Target, a bacterial site-specific integrase: MAILHSAAEESLRNRVMLALAYFGALRREELVRLEVSDIDFSRRLITLRPDTTKGGRSRIVSYANSVGSNLVLYVAERHRLDRRPGPLFLSTSNRNRGASLSKWQWSKTVKTIADRAGVPGFSTHTLRHLRLTHLARAGWRLHEIAAYAGHRNPKSTMTYLHLSGAELTSRIAQTVGPRDESVNAVLFQ

Starting minibinder: MRELTEEEERRFDREFYSLIREMNGIDPDNDDTPEGMAVLYKFLRLMMSDDAYRQIMEKFIGL

This is the structural model for those sequences.
């Protein structure tokens, strides 16, 4: 049983959360603290704000074009719960309706998905590492992967090339586009 | 792309789960420590060493 097939049984919110966490290689804290305003829908970019990252440094990640329509659908559902700008991912439970989600709630959701998939121990951290591995296999160099992951400056002697938003989106499409299409097809049937 | 024997598949499955356990020993909210980086690079090195690991990753992820 596979992670994506198990995840396909989840709500639209949880499927979008898994998609963004995978495509952006996000830490669980970074995912749950996303705000609607952090997303550039036209360029398919997510800005991870300094106050949500471990090192207090902003970074930009991208998501596949095929996720875009499902993300828009989720935002429409979200706005029926709370029309105000704010956290992207909101609870639908009676007790916490419209509240943001905690990283612990997300970790529990991923554990449930993994147990149902027959891959016990698979976690939010596993998902992040898998994305970084897929970038490496697509020809991304280690310093590019480290920058994408939001790691502190790699070895003090290395210099990063920063991709612009458009360059990042294009690089994603050119290197992992077919993989990302396949992921989206399973996840959002 | 080569076909894996049942023995090879079991071996690669065990190695994949071993890496998952190592990752779970790292604080996911503080993963760019020397220990966290070492586990990531071990994961990358192993997963890039043989196409069999790509096939195993695809099996577990469901592609």
């Amino acid at each position: 049983m596979a992670i994506l097939h198990s995840a396909a049984e989840e709500s639209l919110r949880n499927r979008v959360m898994l998609a963004l966490a995978y495509f952006g290689a996000l830490r669980r804290e970074e995912l749950v603290r996303l705000e609607v305003s952090d997303i550039d829908f036209s360029r398919r970019l997510i800005t991870l704000r300094p106050d949500t990252t471990k090192g207090g440094r902003s970074r930009i990640v991208s998501y596949a074009n095929s996720v875009g329509s499902n993300l828009v659908l989720y935002v429409a559902e979200r706005h029926r719960l709370d029309r105000r700008p704010g956290p992207l991912f909101l609870s639908t439970s009676n007790r916490n309706r419209g509240a943001s989600l905690s990283k612990w709630q997300w970790s529990k959701t991923v554990k449930t998905i993994a147990d149902r998939a027959g891959v016990p121990g698979f976690s939010t951290h596993t998902l992040r590492h898998l994305r970084l591995t897929h970038l490496a296999r697509a020809g991304w160099r280690l310093h590019e992967i480290a920058a994408y992951a939001g790691h502190r400056n790699p070895k003090s002697t290395m210099t990063y090339l920063h991709l612009s938003g458009a360059e990042l989106t294009s690089r994603i499409a050119q290197t992992v586009g077919p993989r990302d299409e396949s992921v989206n097809a399973v996840l959002f049937q | 792309m080569r076909e894996l024997t049942e023995e090879e598949e079991r071996r690669f499955d065990r190695e994949f789960y071993s890496l998952i356990r190592e990752m779970n020993g790292i604080d996911p909210d503080n993963d760019d420590t020397p220990e966290g980086m070492a586990v990531l690079y071990k994961f990358l090195r192993l997963m890039m060493s043989d196409d069999a690991y790509r096939q195993i990753m695809e099996k577990f992820i469901g592609l």

All structures and outcomes here are computed, not measured by experiment.

## Variant 1

If D29T+L40M+D50N is applied to the starting binder, predicted binding drops sharply. Beforehand, binder loop residue D29 forms salt bridges with target R28 and K103, L40 in helix 2 rests against target H129 and L132, and D50 in helix 3 has no lasting contact. The variant cannot be placed reliably on the target, so lost charge pairing is only a possible cause. The start remains the current lead.

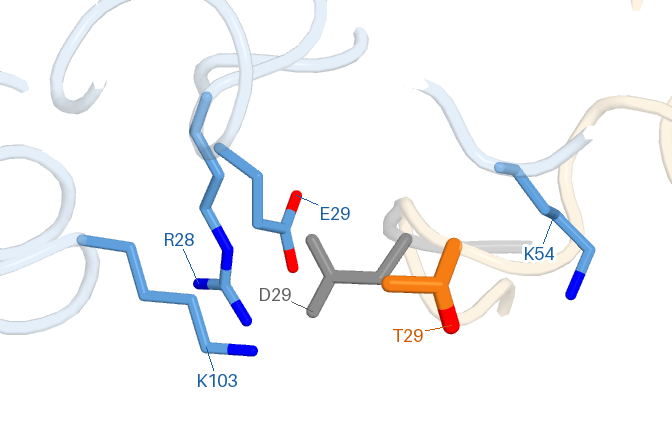
D29T near target R28, E29, K54 and K103, with the old side chain gray, the new one orange and target residues blue. In every panel, a dashed line is a polar contact in that particular model; only those that persist from model to model count as bonds in the text.

## Variant 2

In silico, the affinity of Y17S+D29W+E58H falls far below the current lead's. The replacements remove a helix 1 ring lying against target V119 and P120, the loop charge facing target R28 and K103, and a helix 3 salt bridge to target R179. No dependable binding arrangement emerges, and their separate effects are unknown.

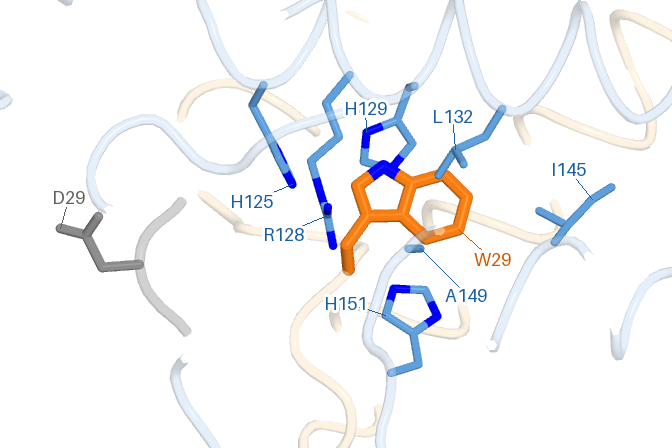
D29W, overlaid on the earlier design's pose, with target H125, R128, H129 and H151.

## Variant 3

If D13T+Y17K is made, the binder is predicted to bind better. Both positions lie in helix 1, where neither D13 nor T13 steadily touches the target. K17 gives up the tyrosine's hydrogen bond to the target's G118 backbone and its packing with V119 and P120, so the contacts do not explain the gain. This variant becomes the current lead.

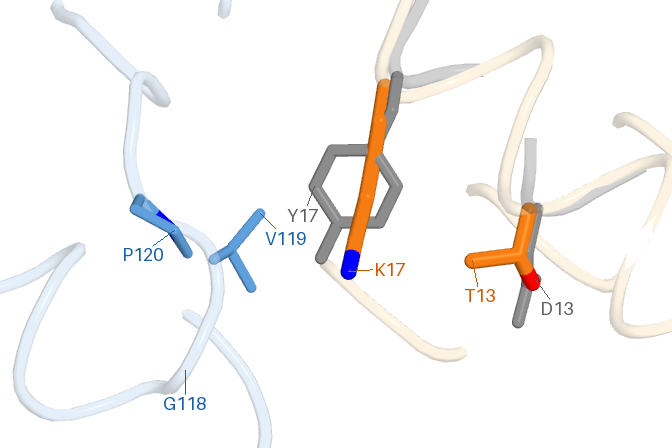
Y17K and D13T with target G118, V119 and P120.

## Variant 4

The D31P+D32I variant is expected to bind far more weakly than the current lead. In the lead's loop, D31 pairs with target R27 and R128 and hydrogen-bonds to H125, while D32 pairs with target R27 and R152. The variant has no trustworthy modelled complex, plausibly because nonpolar side chains cannot satisfy these arginines.

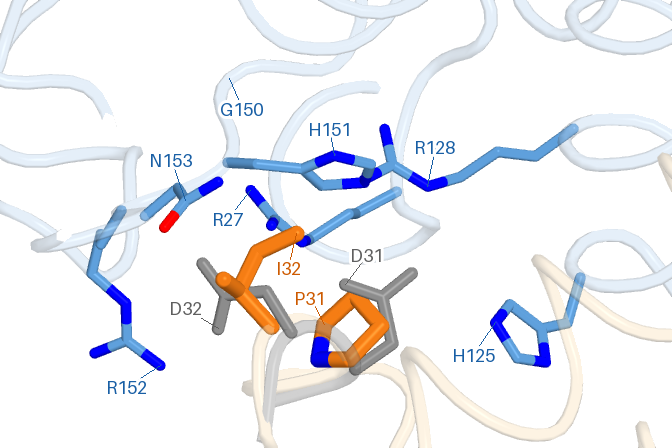
D32I and D31P, overlaid on the earlier design's pose, with target R27, H125, R128 and R152.

## Variant 5

With F43V+E58H applied, computed binding goes down steeply. F43 in binder helix 2 covers target H129 and L130, whereas the shorter valine only grazes H129 and T133. Binder H58 loses the salt bridge to target R179 and merely brushes M1. Poorer packing, lost charge or both could be responsible.

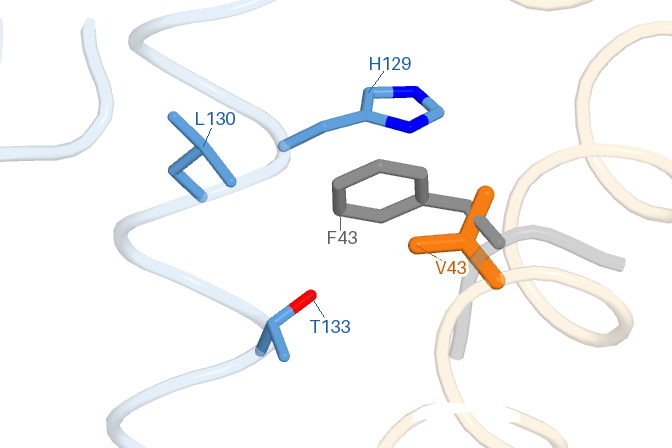
F43V with target H129, L130 and T133.

## Variant 6

The modelled affinity of I26F+D32N declines greatly relative to the current lead. In the binder loop, I26 sits against target H125, but F26 hardly touches it, and binder D31 loses its hold on that histidine too. N32 keeps contact with target H151 and the R152 backbone, without the salt bridges to R27 and R152. The bulky ring may disturb the loop while the neutral amide weakens its attraction.

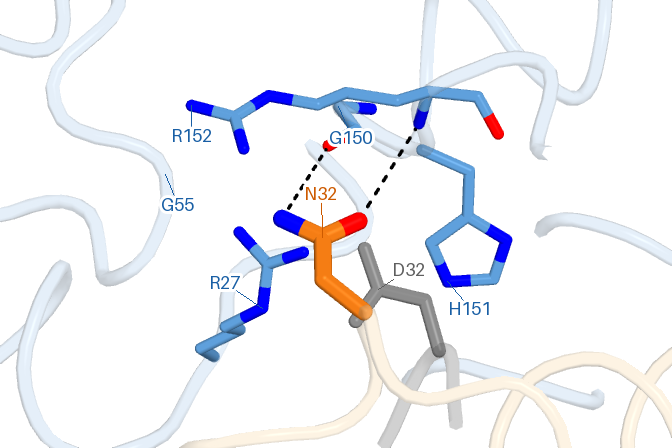
D32N with target R27, H151 and R152.

## Variant 7

If N30L+F60L is made, the binder is expected to bind worse. Loop residue N30 touches target K54 and hydrogen-bonds to R152, while leucine only skims K54. In helix 3, L60 retains little of the phenylalanine's contact with target V119, and the backbone hydrogen bonds from binder positions 60 and 61 to target I3 and L4 disappear. The ring may help align this end of the helix.

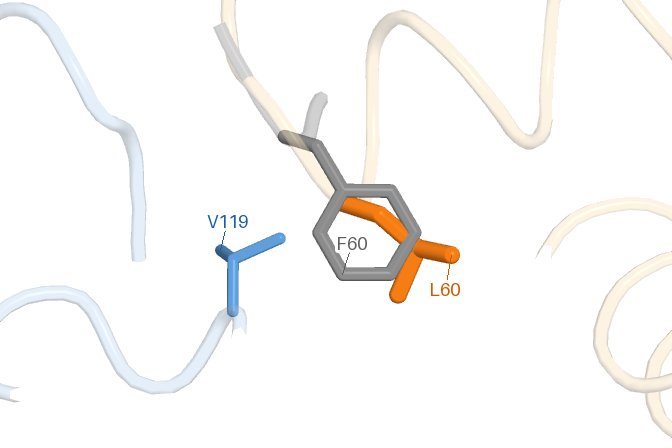
F60L with target V119.

## Variant 8

The I20V+M23K+M57N variant is predicted to show much weaker binding than the current lead. In helix 1, V20 no longer reaches target G121 and T126, and K23 touches target H125 without the methionine's packing against T126 and H129. In helix 3, N57 trades contact with target L130 and T133 for a hydrogen bond to H134. The binder shifts and its N24 loses hydrogen bonds to target G121 and S123, suggesting that nonpolar bulk helps seat it.

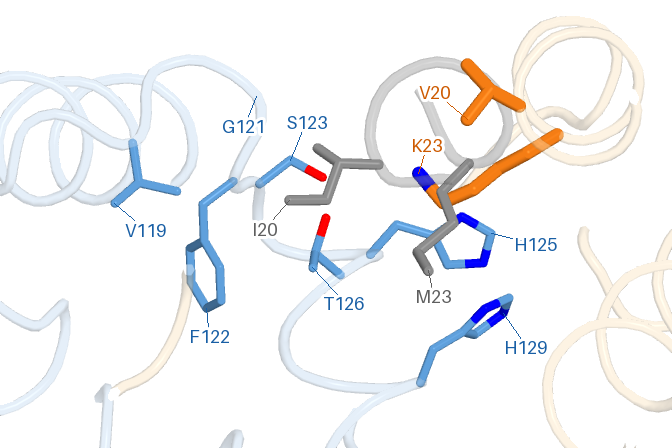
M23K and I20V with target G121, H125, T126 and H129.

## Variant 9

Applying M23L+F60Y sends predicted binding far down. Binder L23 still lies against target H125, T126 and H129, but the backbone hydrogen bond to H125 is gone. Binder Y60 likewise keeps target V119 while losing the backbone bond to I3. Even conservative replacements may displace the main chain, though neither is tested alone.

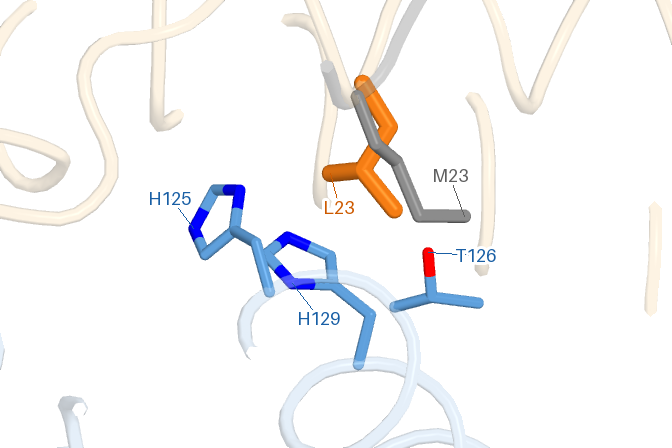
M23L with target H125, T126 and H129.

## Variant 10

In silico, F16S+P28I has much lower affinity than the current lead. F16 in helix 1 only grazes target L130, and serine makes no steady contact. In the loop, I28 adds target R27, T124 and R128 to the proline's partners, R28 and H125. Yet the binder moves, and its I20 and N24 lose contacts with target T126 and G121 respectively. The original ring and rigid proline may support the binder's own shape.

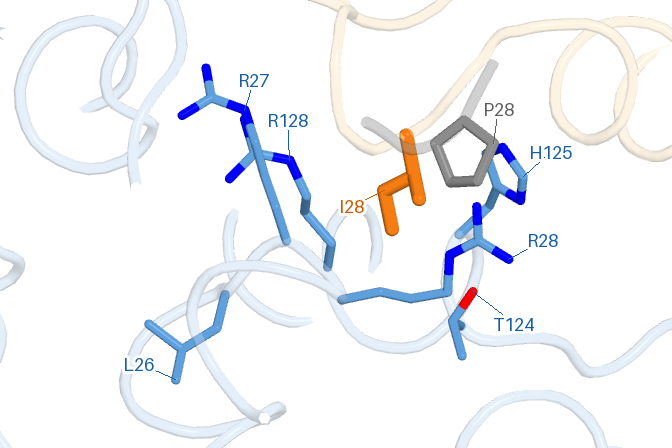
P28I with target R27, R28, T124, H125 and R128.

## Variant 11

If L40T+L63I is made, the binder is predicted to bind about equally well. T40 gives up target L132 but hydrogen-bonds to H129, while binder L44 picks up L132, perhaps in compensation. At the binder's C-terminus, I63 keeps target V183 and lets go of L4 and S182. The current lead is retained.

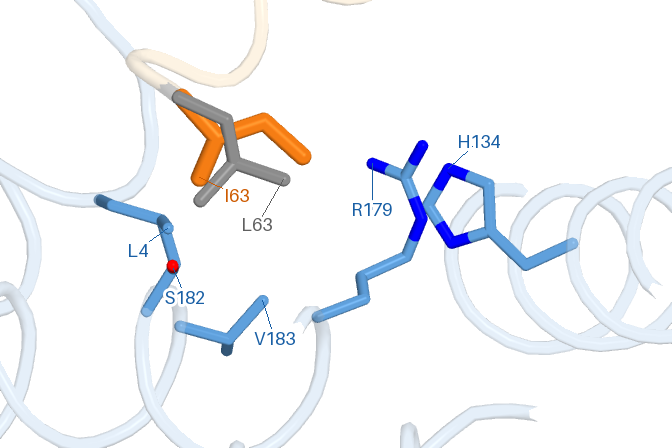
L63I with target L4, S182 and V183.

## Variant 12

The D29R+M48F variant is expected to show weaker binding than the current lead. In helix 2, F48 meets target A136 and R137 just as methionine does. Binder R29 loses the salt bridges to target R28 and K103 and makes only glancing contact with R27, K54 and R152. Placing a positive charge amid these basic residues is the likelier cause.

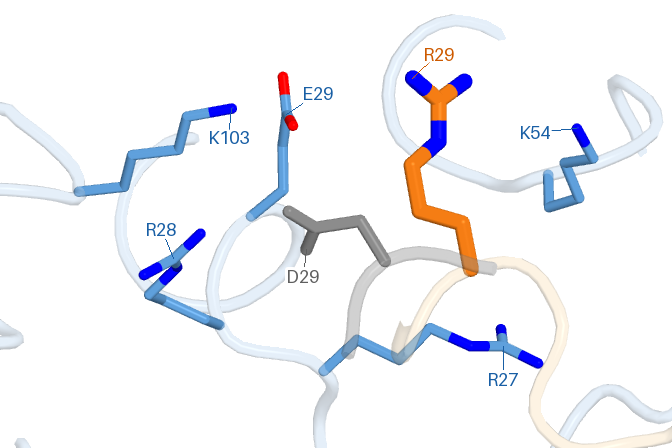
D29R with target R27, R28, K54 and K103.

## Variant 13

If D29E+M57F is applied, computed binding goes down. The binder's new glutamate keeps the salt bridge to target R28 and the hydrogen bond to the target's E29 backbone, but misses K103. Binder F57 holds target L130 and loses T133. Side-chain length may matter alongside charge at binder position 29, although M57F could also account for the decline.

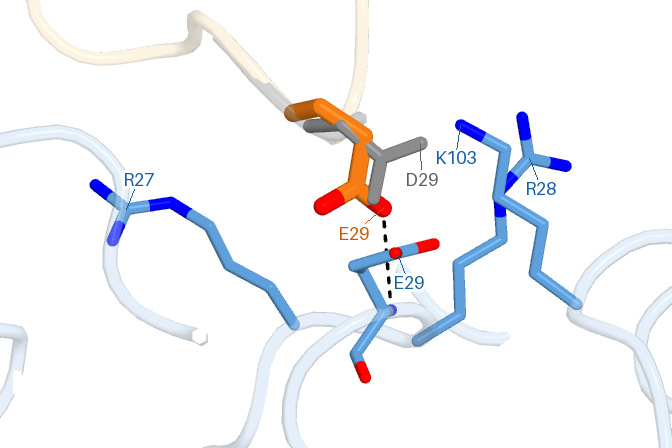
Binder D29E with target R27, R28, E29 and K103.

## Variant 14

Modelled affinity for L40D+K59L drops far below the current lead's. Binder D40 hydrogen-bonds to target H129 and loses L132, while L59 in helix 3 gives up only a faint contact with target A2. Binder M37 also leaves target H151. Threonine makes a similar trade at position 40 with no net loss in variant 11, so burying a charge may be the difficulty here.

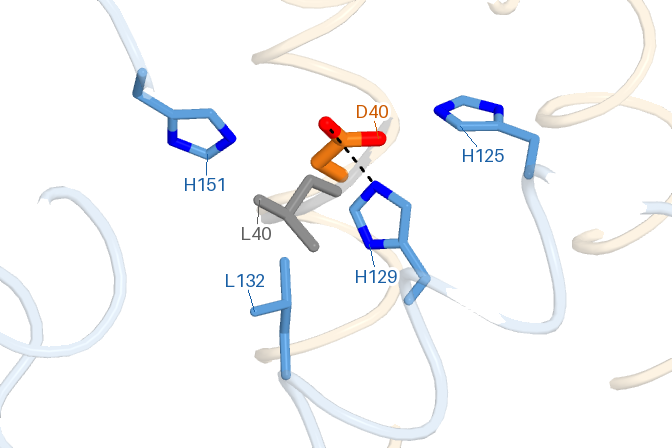
L40D with target H125, H129, L132 and H151.

## Variant 15

If K17Y+I20L+R54E is made, the binder is predicted to bind far better. The restored Y17 lies against target V119 and P120, and L20 keeps the isoleucine's partners, target G121 and T126. In helix 3, R54E removes a positive charge beside target R137. E54 itself has no steady contact, but binder D50 takes over from D51 in pairing with R137, and binder Y53 engages target H134, while M57 leaves target L130 and T133.

Relief of repulsion may let helix 3 settle differently, though no replacement can be credited alone. This variant becomes the current lead, with T13 carried along.

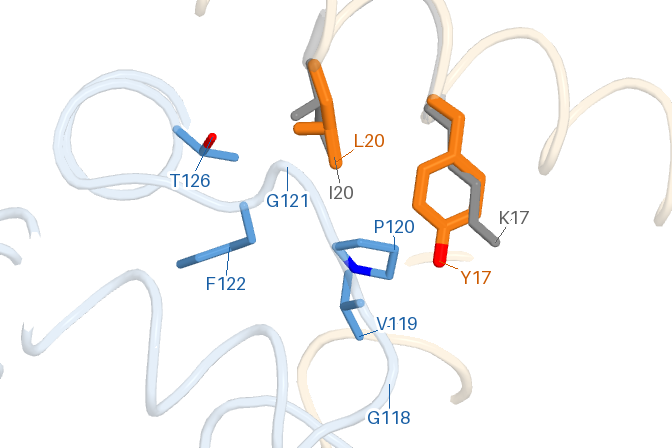
I20L and K17Y with target V119, P120, G121 and T126.

## Variant 16

The D29A+D32L variant is expected to bind much more weakly than the current lead. It removes the loop carboxylates that pair with target R28, K103 and R152, and no reliable placement on the target results. With only these acids replaced, this is the clearest sign that the loop's negative charge matters.

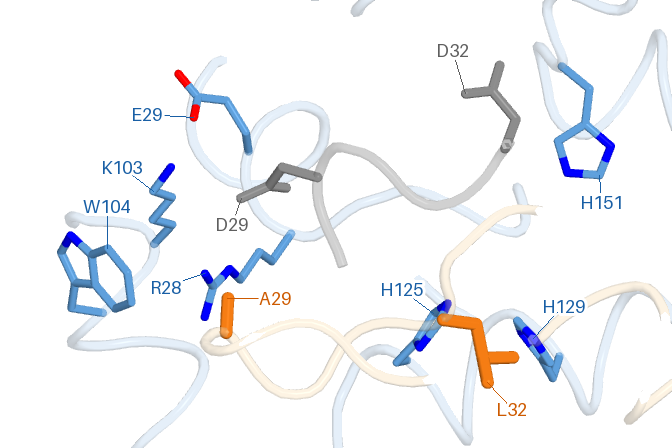
D32L and D29A, overlaid on the earlier design's pose, with target R28, K103, H125 and H151.

## Variant 17

With F12Y+I26V+Q55Y applied, predicted binding stays roughly flat. Binder positions 12 in helix 1 and 55 in helix 3 have no lasting target contact before or after. V26 preserves the isoleucine's contact with target H125, suggesting that a smaller branched side chain suffices. These replacements are not carried forward.

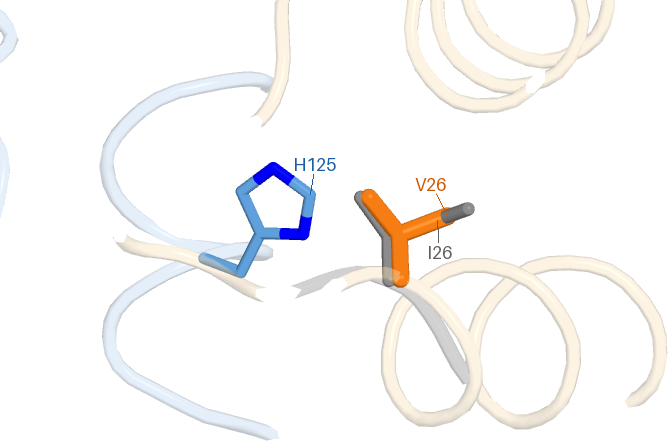
I26V with target H125.

## Final design

The best design overall is variant 15, which differs from the start by D13T+I20L+R54E. It is predicted to bind far better than the start, with a confidently modelled interface.

Final sequence: MRELTEEEERRFTREFYSLLREMNGIDPDNDDTPEGMAVLYKFLRLMMSDDAYEQIMEKFIGL

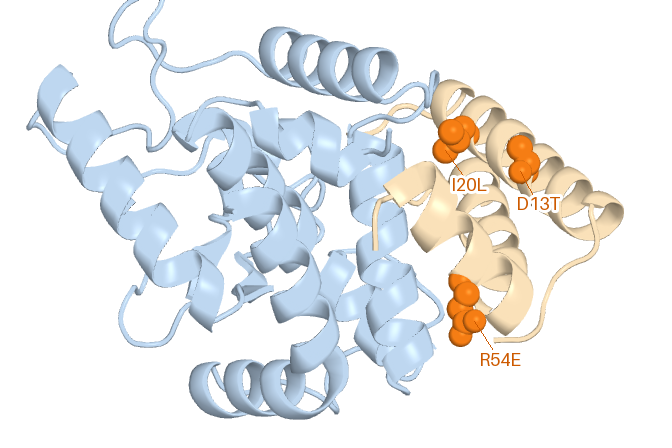
The final complex, with the target pale blue, the binder pale orange and side chains that differ from the start as orange spheres.

## What the predictions favor

The predictions favor an acidic binder loop, with aspartates at 29, 31 and 32 facing target R27, R28, K103, R128 and R152. Beside them, compact binder residues fit against target H125: proline at 28 and isoleucine or valine at 26.

In helix 1, the favored arrangement puts Y17, L20 and M23 along the target stretch from V119 to H129, with N24 supplying hydrogen bonds, although an improved variant also exists without Y17. Helix 2 offers nonpolar L40, F43, L44, M47 and M48 to the target helix from H129 to R137, and threonine appears tolerable at 40. Helix 3 does best with D50 and Y53 meeting target R137 and H134, and no positive charge at 54. Binder F60 and I61 combine nonpolar packing with backbone bonds to target I3 and L4.

Because every variant combines replacements, these preferences are inferences. The predictions argue against neutralizing or reversing the loop's charges, putting an acid at binder position 40 or a large ring at 26, shrinking F43, and disturbing the backbone bonds of M23 and F60.